# A helical minibinder against an actinomycete glutaredoxin 2

The binder covers a patch of glutaredoxin 2 from Actinomycetes where exposed leucine and phenylalanine side chains lie among acidic and basic residues. All structures and changes in binding described here are predictions rather than measurements.

Target sequence: MKATLGITLIGRQGCHLCEEAQNILAGVIARFAAENPLIEYVIDDVDVDSDLELRDKYSDEVPVLLINGQQVAFLKFDADRIYSRLGDFAKN

Starting binder, 90 residues: NERDLRRIREVEELFREVRRIVRDPERLRRMTLDSLEQLFDISEDAIREIRELIRRLPSKRRRLRRLLRRAERAKRRVAREIREKRRREQ

Here is the predicted structure of the unmutated complex.
């Protein structure tokens, strides 16, 4: 059975924490994909200020990482924790 | 050096966001235990970073000690919410 991971990074322009999070996430995704080659990825970078509902929900927590719609990390990303969570979602 | 100065700005930015969260009691109450524990761990790591920067940058000590006091207060507030949430969920 082929798993699909929906990965959404919610951030803001000019946000240093968001830039750091994107760098960490990019490295984690690359590592995970190399070790799990049969997984499909849908990757979105979203500006929290582009949508009123996103702003209401996430504006004070950016950067926010969603995997398959679930919030997994916010503010400061931990590469190993995110890698582990990608594995969890890939099994489900 | 420039790397250390960047580290200061990064930690200050981080605690600006943490403080915004902890100053909103309703938001803290709605957070999951997992998110609160993440916030606590983030705060602990950042406090460790601040203490290292205090040692490395004597000229910035006043600024960093103010940040440290605020960071420790925020961490304690998160810890209190974790304890309260665990009690409610027993």
């Amino acid at each position: 059975m082929k798993a699909t991971l929906g990965i959404t990074l919610i951030g803001r322009q000019g946000c240093h924490l968001c830039e750091e999070a994107q760098n960490i996430l990019a490295g984690v995704i690359a590592r995970f994909a190399a070790e799990n080659p049969l997984i499909e990825y849908v990757i979105d970078d979203v500006d929290v200020d582009s949508d009123l509902e996103l702003r209401d929900k996430y504006s004070d927590e950016v950067p926010v990482l969603l995997i398959n719609g679930q919030q997994v990390a916010f503010l400061k990303f931990d590469a190993d924790r995110i890698y582990s969570r990608l594995g969890d979602f890939a099994k489900n | 050096n420039e790397r250390d100065l960047r580290r200061i700005r990064e930690v200050e930015e981080l605690f600006r966001e943490v403080r915004r969260i902890v100053r909103d009691p309703e938001r803290l109450r709605r957070m999951t235990l997992d998110s609160l524990e993440q916030l606590f761990d983030i705060s602990e790591d950042a406090i460790r970073e601040i203490r290292e920067l205090i040692r490395r940058l004597p000229s910035k000590r006043r600024r960093l000690r103010r940040l440290l006091r605020r960071a420790e207060r925020a961490k304690r507030r998160v810890a209190r919410e974790i304890r309260e949430k665990r009690r409610r969920e027993q």

Binder helix 1 lies against target Leu17 and Leu75, helix 2 reaches target Asp60 and Glu61, and helix 3 covers target Phe74, Lys76 and Arg81. Each mutant is made from the running best, initially the starting binder, and compared with it. Swapped residues always belong to the binder.

## Helices 1 and 3 around target Leu17, Phe74 and Leu75

Arg20 to Asn with Leu39 to Lys ranks far lower. Originally, Arg20 only grazes target Asp60, while Leu39 rests on target Phe74. The mutant cannot be placed reliably on the target. A charge at a nonpolar contact is a plausible cause, although the swaps are not tested separately.

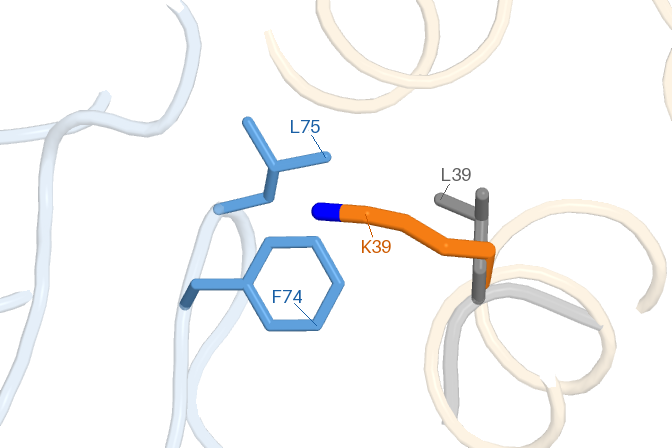
Leu39 to Lys, overlaid on the earlier design's pose beside target Phe74 and Leu75, with the old side chain gray, the new one orange and target residues blue. Here and below, any dashes link polar atoms that lie close in one sampled model; a bond that most other predictions lack is treated as absent in the text.

Glu17 to Lys is predicted to stabilize the complex and becomes the running best. The lysine keeps the contact with target Leu75, adds target Leu17 and hydrogen-bonds to the backbone of target Val62. Binder Leu14 also reaches target Lys76, and binder Arg20 pairs with target Asp60. Unlike a carboxylate, lysine can donate a hydrogen bond to a backbone carbonyl, which may outweigh repulsion from nearby target Arg12.

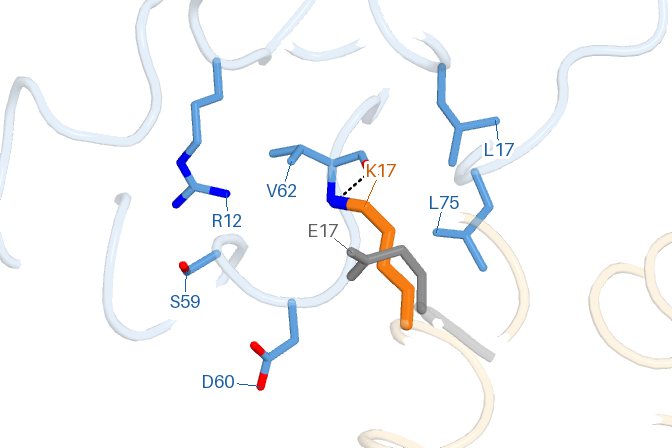
Glu17 to Lys, with target Arg12, Leu17, Val62 and Leu75.

Predicted affinity is much lower for Leu14 to Trp with Leu39 to Ile. Leu14 touches target Leu17, Leu75 and Lys76, whereas tryptophan misses Leu75. Ile39 still meets target Phe74. The large indole may fit poorly, but the altered branching at position 39 could also contribute.

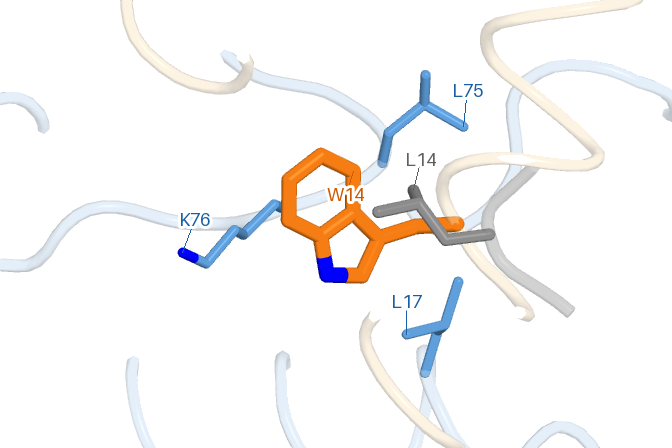
Leu14 to Trp, with target Leu17, Leu75 and Lys76.

Glu13 to Asp with Asp34 to Tyr is expected to reduce affinity. The shorter acid at 13 nearly loses touch with target Leu17. Tyr34 gives up a salt bridge to target Arg81 for contact with target Val72 and hydrogen bonds to its backbone and to target Arg85. These gains apparently do not cover the losses.

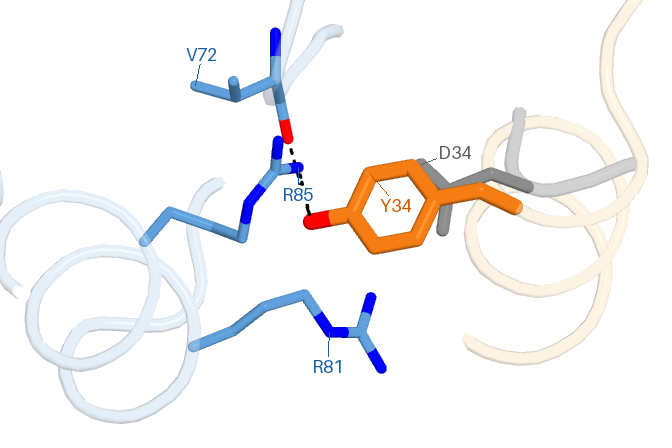
Asp34 to Tyr, with target Val72, Arg81 and Arg85.

Glu10 to Gln with Leu39 to Glu is predicted to be severely damaging. Glutamine would remove a negative charge near target Glu20, yet no dependable bound arrangement emerges. As with lysine earlier, a charge replacing the leucine against target Phe74 is the likelier culprit.

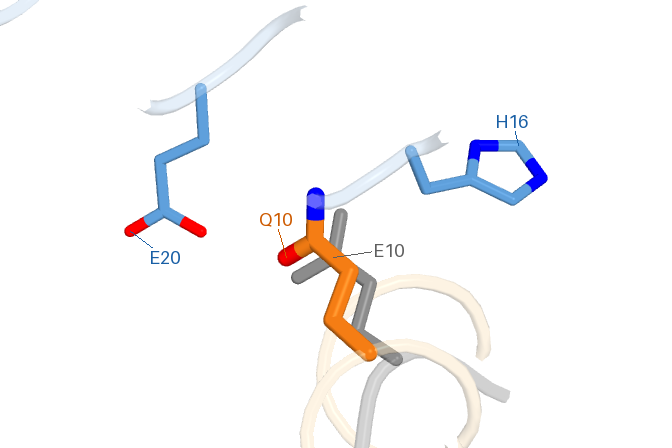
Glu10 to Gln, with target His16 and Glu20.

## The margins of helices 1 and 3

Glu44 to Asp leaves predicted affinity essentially unchanged and is not kept. Neither acid on helix 3 makes a lasting contact with the target, so shortening the side chain has little to disturb.

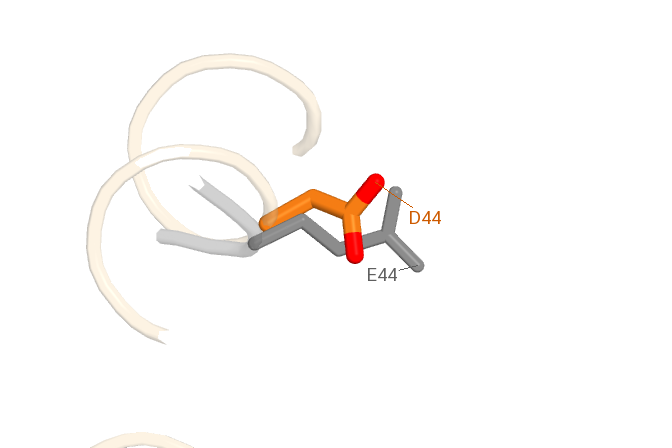
Glu44 to Asp, with no target residue near enough to be drawn.

Ile21 to Thr ranks lower. The isoleucine, on helix 1, lightly brushes target Asp60, Glu61, Phe74 and Leu75, while threonine keeps no stable contact. Even loose nonpolar cover may be useful here, and a smaller, polar side chain supplies less of it.

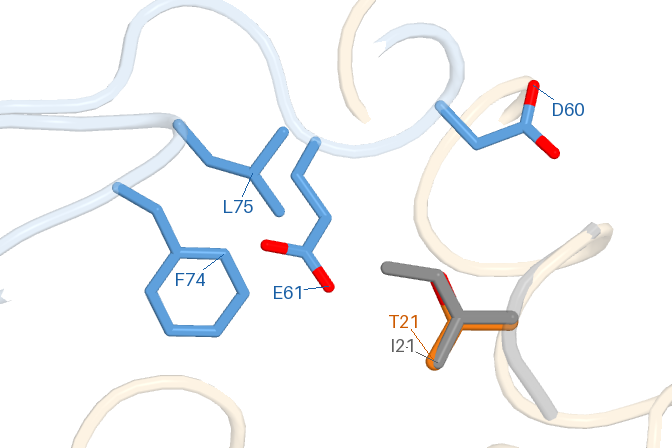
Ile21 to Thr, with target Asp60, Glu61, Phe74 and Leu75.

Ile42 to Phe is predicted to be tolerated, and the running best stands. The ring extends the contact from target Lys76 to Phe74 and Leu75, while binder Arg20 stops leaning on target Asp60. There seems to be room for bulk, but no net reward.

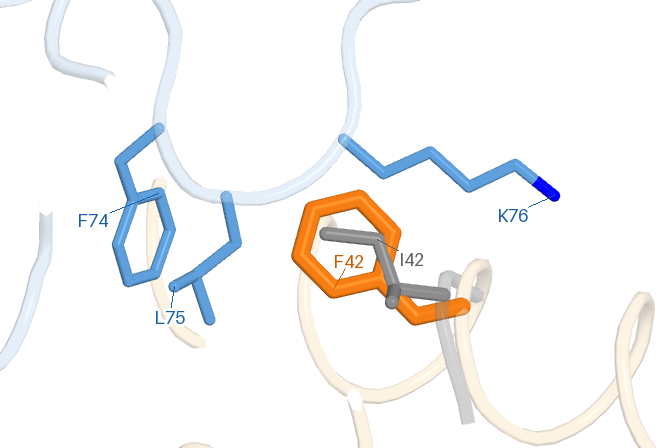
Ile42 to Phe, with target Phe74, Leu75 and Lys76.

## The acidic loop and neighboring target surface

Glu13 to Leu with Lys17 to Arg ranks about level and is set aside. Both positions lose contact with target Leu17. Arg17 stays on target Leu75 and hydrogen-bonds to the backbone of target Asp60 as well as Val62. Elsewhere, binder Glu10 bonds to target His16 and binder Arg27 loosens against target Glu61, so gains and losses may cancel.

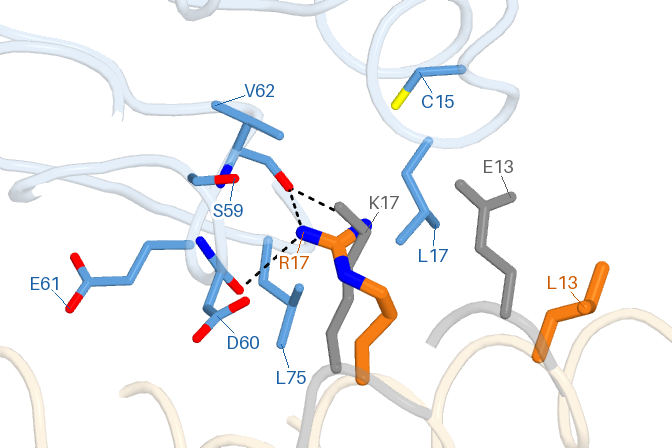
Lys17 to Arg and Glu13 to Leu, with target Leu17, Asp60, Val62 and Leu75.

Arg27 to Lys has no clear effect on predicted affinity and is not retained. Arginine lies against target Asp60 and Glu61 and forms salt bridges with both, while lysine keeps only the bridge to Glu61. These pairings may be worth little, as is common where water competes for charged groups.

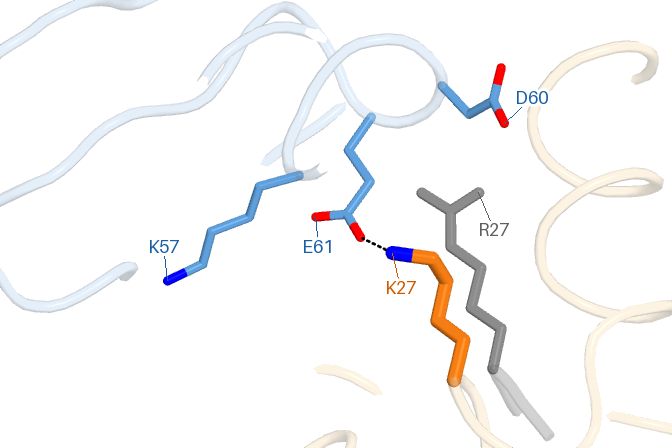
Arg27 to Lys, with target Lys57, Asp60 and Glu61.

Glu10 to Tyr with Lys17 to Gln is predicted to be advantageous, and both swaps are carried forward. Tyrosine replaces an acid near target Glu20 with a ring that hydrogen-bonds to it and lies against target Leu17, Glu20 and Lys76. Gln17 still touches target Leu17 and Leu75, and bonds to the backbone of target Asp60 and Val62 without placing a positive charge near target Arg12. Binder Arg7 gains a salt bridge to target Glu20, and binder Glu13 reaches target His16. Either swap could help by relieving repulsion.

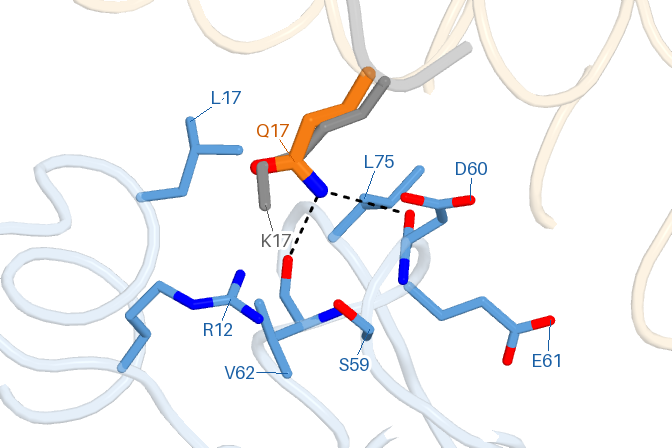
Lys17 to Gln, with target Arg12, Leu17, Asp60, Val62 and Leu75.

Gln17 to Leu with Gln38 to Ser is predicted to destabilize the complex greatly. The new leucine touches target Asp60 and Leu75, but its side chain cannot hydrogen-bond to the target backbone. Ser38 bonds to target Arg81, yet loses glutamine's packing against target Phe74 and Arg81 and its bond to the target Val72 backbone. Both losses could matter.

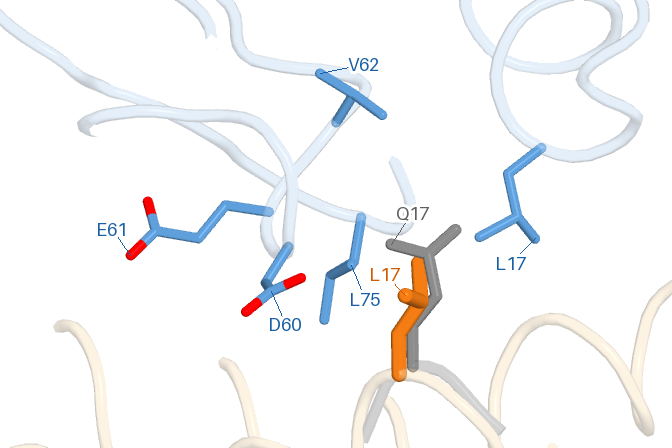
Gln17 to Leu, with target Leu17, Asp60, Val62 and Leu75.

Phe15 to Val with Ser35 to Lys is expected to enhance affinity, and this mutant becomes the running best. Position 15 has no persistent target contact with either side chain. Lys35 preserves serine's contact with target Phe74 and adds a salt bridge to target Glu61. Binder Asp45 now pairs with target Lys76 and binder Ile42 meets target Leu75, although binder Tyr10 loses its hydrogen bond and binder Met31 leaves target Phe74. Lysine offers the more direct explanation, but valine could act by shifting the helices.

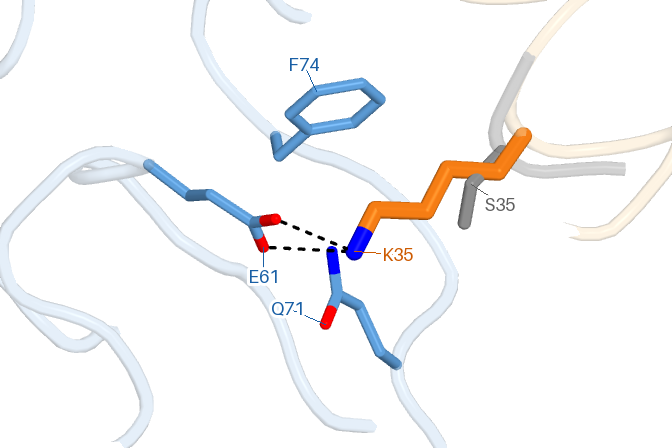
Ser35 to Lys, with target Glu61, Gln71 and Phe74.

## The polar rim at target His16 and Asp60

Arg9 to Lys is predicted to be neutral and is not adopted. Both side chains merely skim target His16, and the swap conserves the charge.

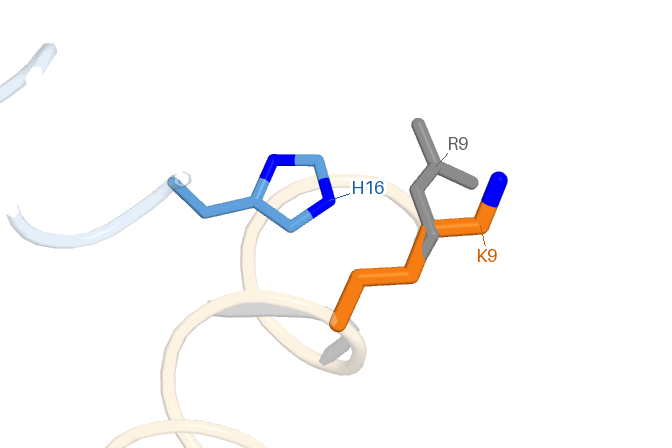
Arg9 to Lys, with target His16.

Arg20 to Gln with Arg27 to Asp ranks about the same, leaving the running best in place. Position 20 loses its faint contact with target Asp60, and position 27 its salt bridges to target Asp60 and Glu61. Binder Ile21 settles onto target Phe74 and Leu75, perhaps compensating. That even a charge reversal is accepted suggests these bridges are dispensable.

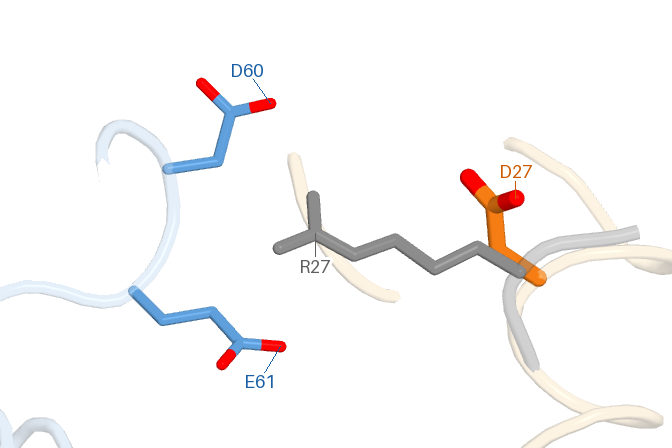
Arg27 to Asp, with target Asp60 and Glu61.

## The nonpolar center and its neighbors

Leu14 to Trp with Arg27 to Met ranks far lower. Tryptophan again misses target Leu75, and the salt bridges from binder Arg7 and Asp45 disappear. Met27 touches target Asp60 and Glu61 without pairing with their charges. Since position 27 accepts other swaps, tryptophan is the stronger suspect.

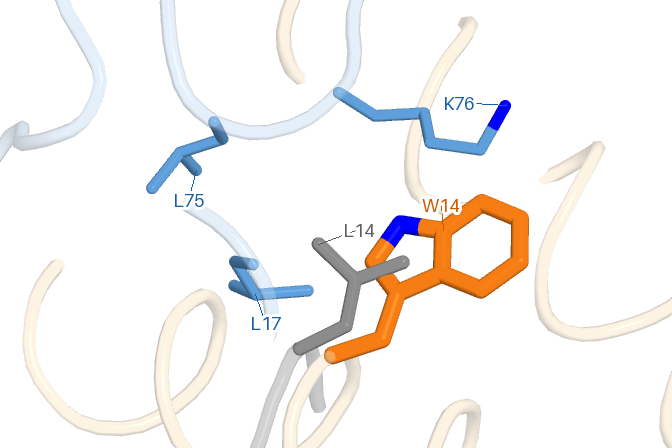
Leu14 to Trp, with target Leu17, Leu75 and Lys76.

Predicted affinity is lower for Tyr10 to Phe with Leu14 to Met. Phe10 remains on target Leu17 and Glu20 and adds target His16, while Met14 keeps leucine's partners. The contacts do not account for the drop.

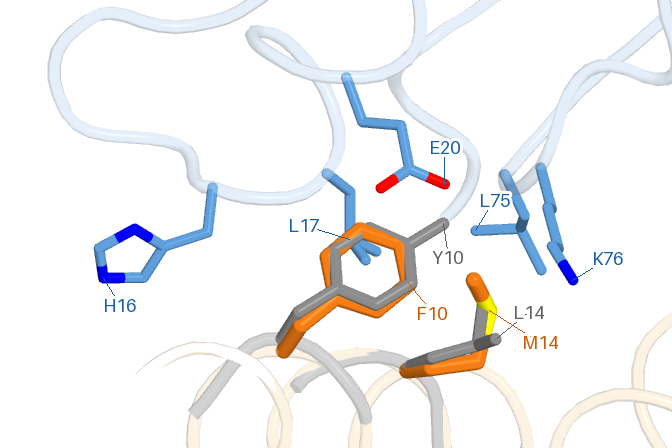
Tyr10 to Phe and Leu14 to Met, with target His16, Leu17, Glu20, Leu75 and Lys76.

Arg27 to Lys with Gln38 to Leu is predicted to be tolerated but does not displace the running best. Lys27 maintains the bridges to target Asp60 and Glu61. Leu38 loses glutamine's hydrogen bond to target Arg81 but still packs against target Phe74 and Arg81, while binder Lys35 gains a bond to target Gln71. Filling the space at 38 may matter more than polarity.

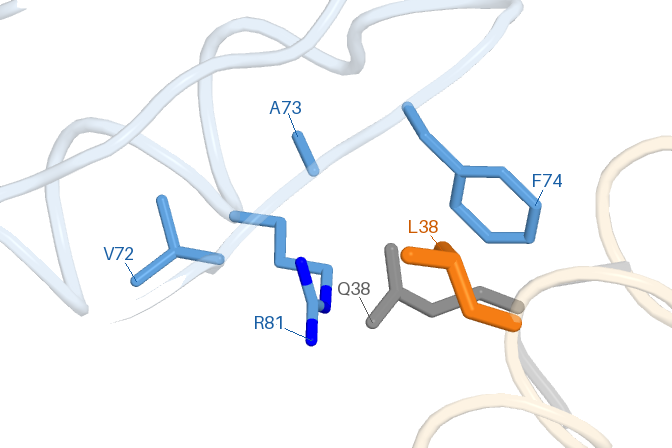
Gln38 to Leu, with target Val72, Ala73, Phe74 and Arg81.

Glu13 to Arg with Gln38 to Ala is expected to reduce affinity. Like glutamate, Arg13 touches target His16 and Leu17 and hydrogen-bonds to the histidine. Ala38 scarcely reaches target Phe74 and leaves target Arg81, which also loses its salt bridge with binder Asp34. This fits a need for bulk at 38, though a cost from Arg13 cannot be excluded.

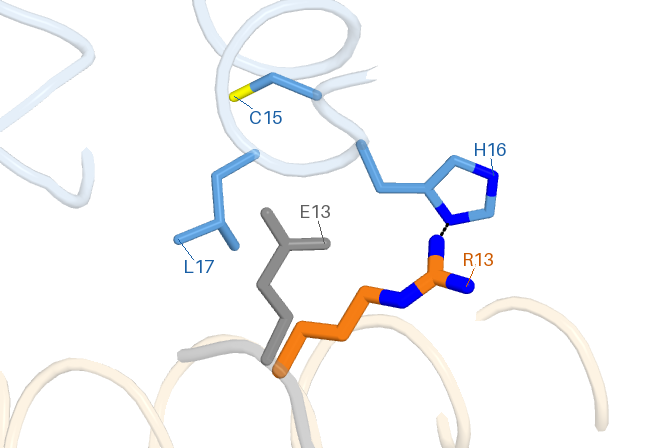
Glu13 to Arg, with target Cys15, His16 and Leu17.

## What the target favors

The best design carries Glu10 to Tyr, Phe15 to Val, Glu17 to Gln and Ser35 to Lys. It ranks far higher than the starting binder, and its interface is predicted with confidence.

Final binder: NERDLRRIRYVEELVRQVRRIVRDPERLRRMTLDKLEQLFDISEDAIREIRELIRRLPSKRRRLRRLLRRAERAKRRVAREIREKRRREQ

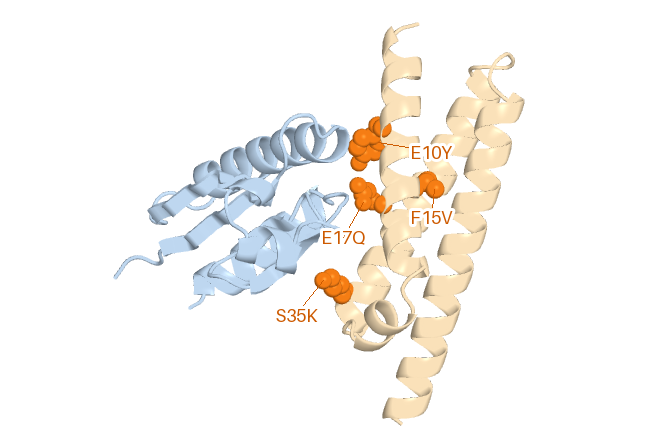
The final complex, with the target pale blue, the binder pale orange and side chains that differ from the start as orange spheres.

The predictions favor leucine at binder position 14, against target Leu17, Leu75 and Lys76, and at 39, against target Phe74, with isoleucine nearby at 21. Position 17 appears to suit a long hydrogen-bond donor that can reach the target backbone, although that bond is not evident in the final model. Position 38 favors glutamine or leucine, large enough to cover target Phe74 and Arg81.

At the rim, the favored design places Tyr10 beside target Glu20 and matches charges, pairing binder Arg7, Asp34, Lys35 and Asp45 with target Glu20, Arg81, Glu61 and Lys76, respectively. Positions 9, 27, 42 and 44 accept some variation.

The predictions argue against glutamate at 17 and threonine at 21. On the less direct evidence of paired swaps, they also disfavor a charge at 39, tryptophan at 14, leucine at 17 and small side chains at 38.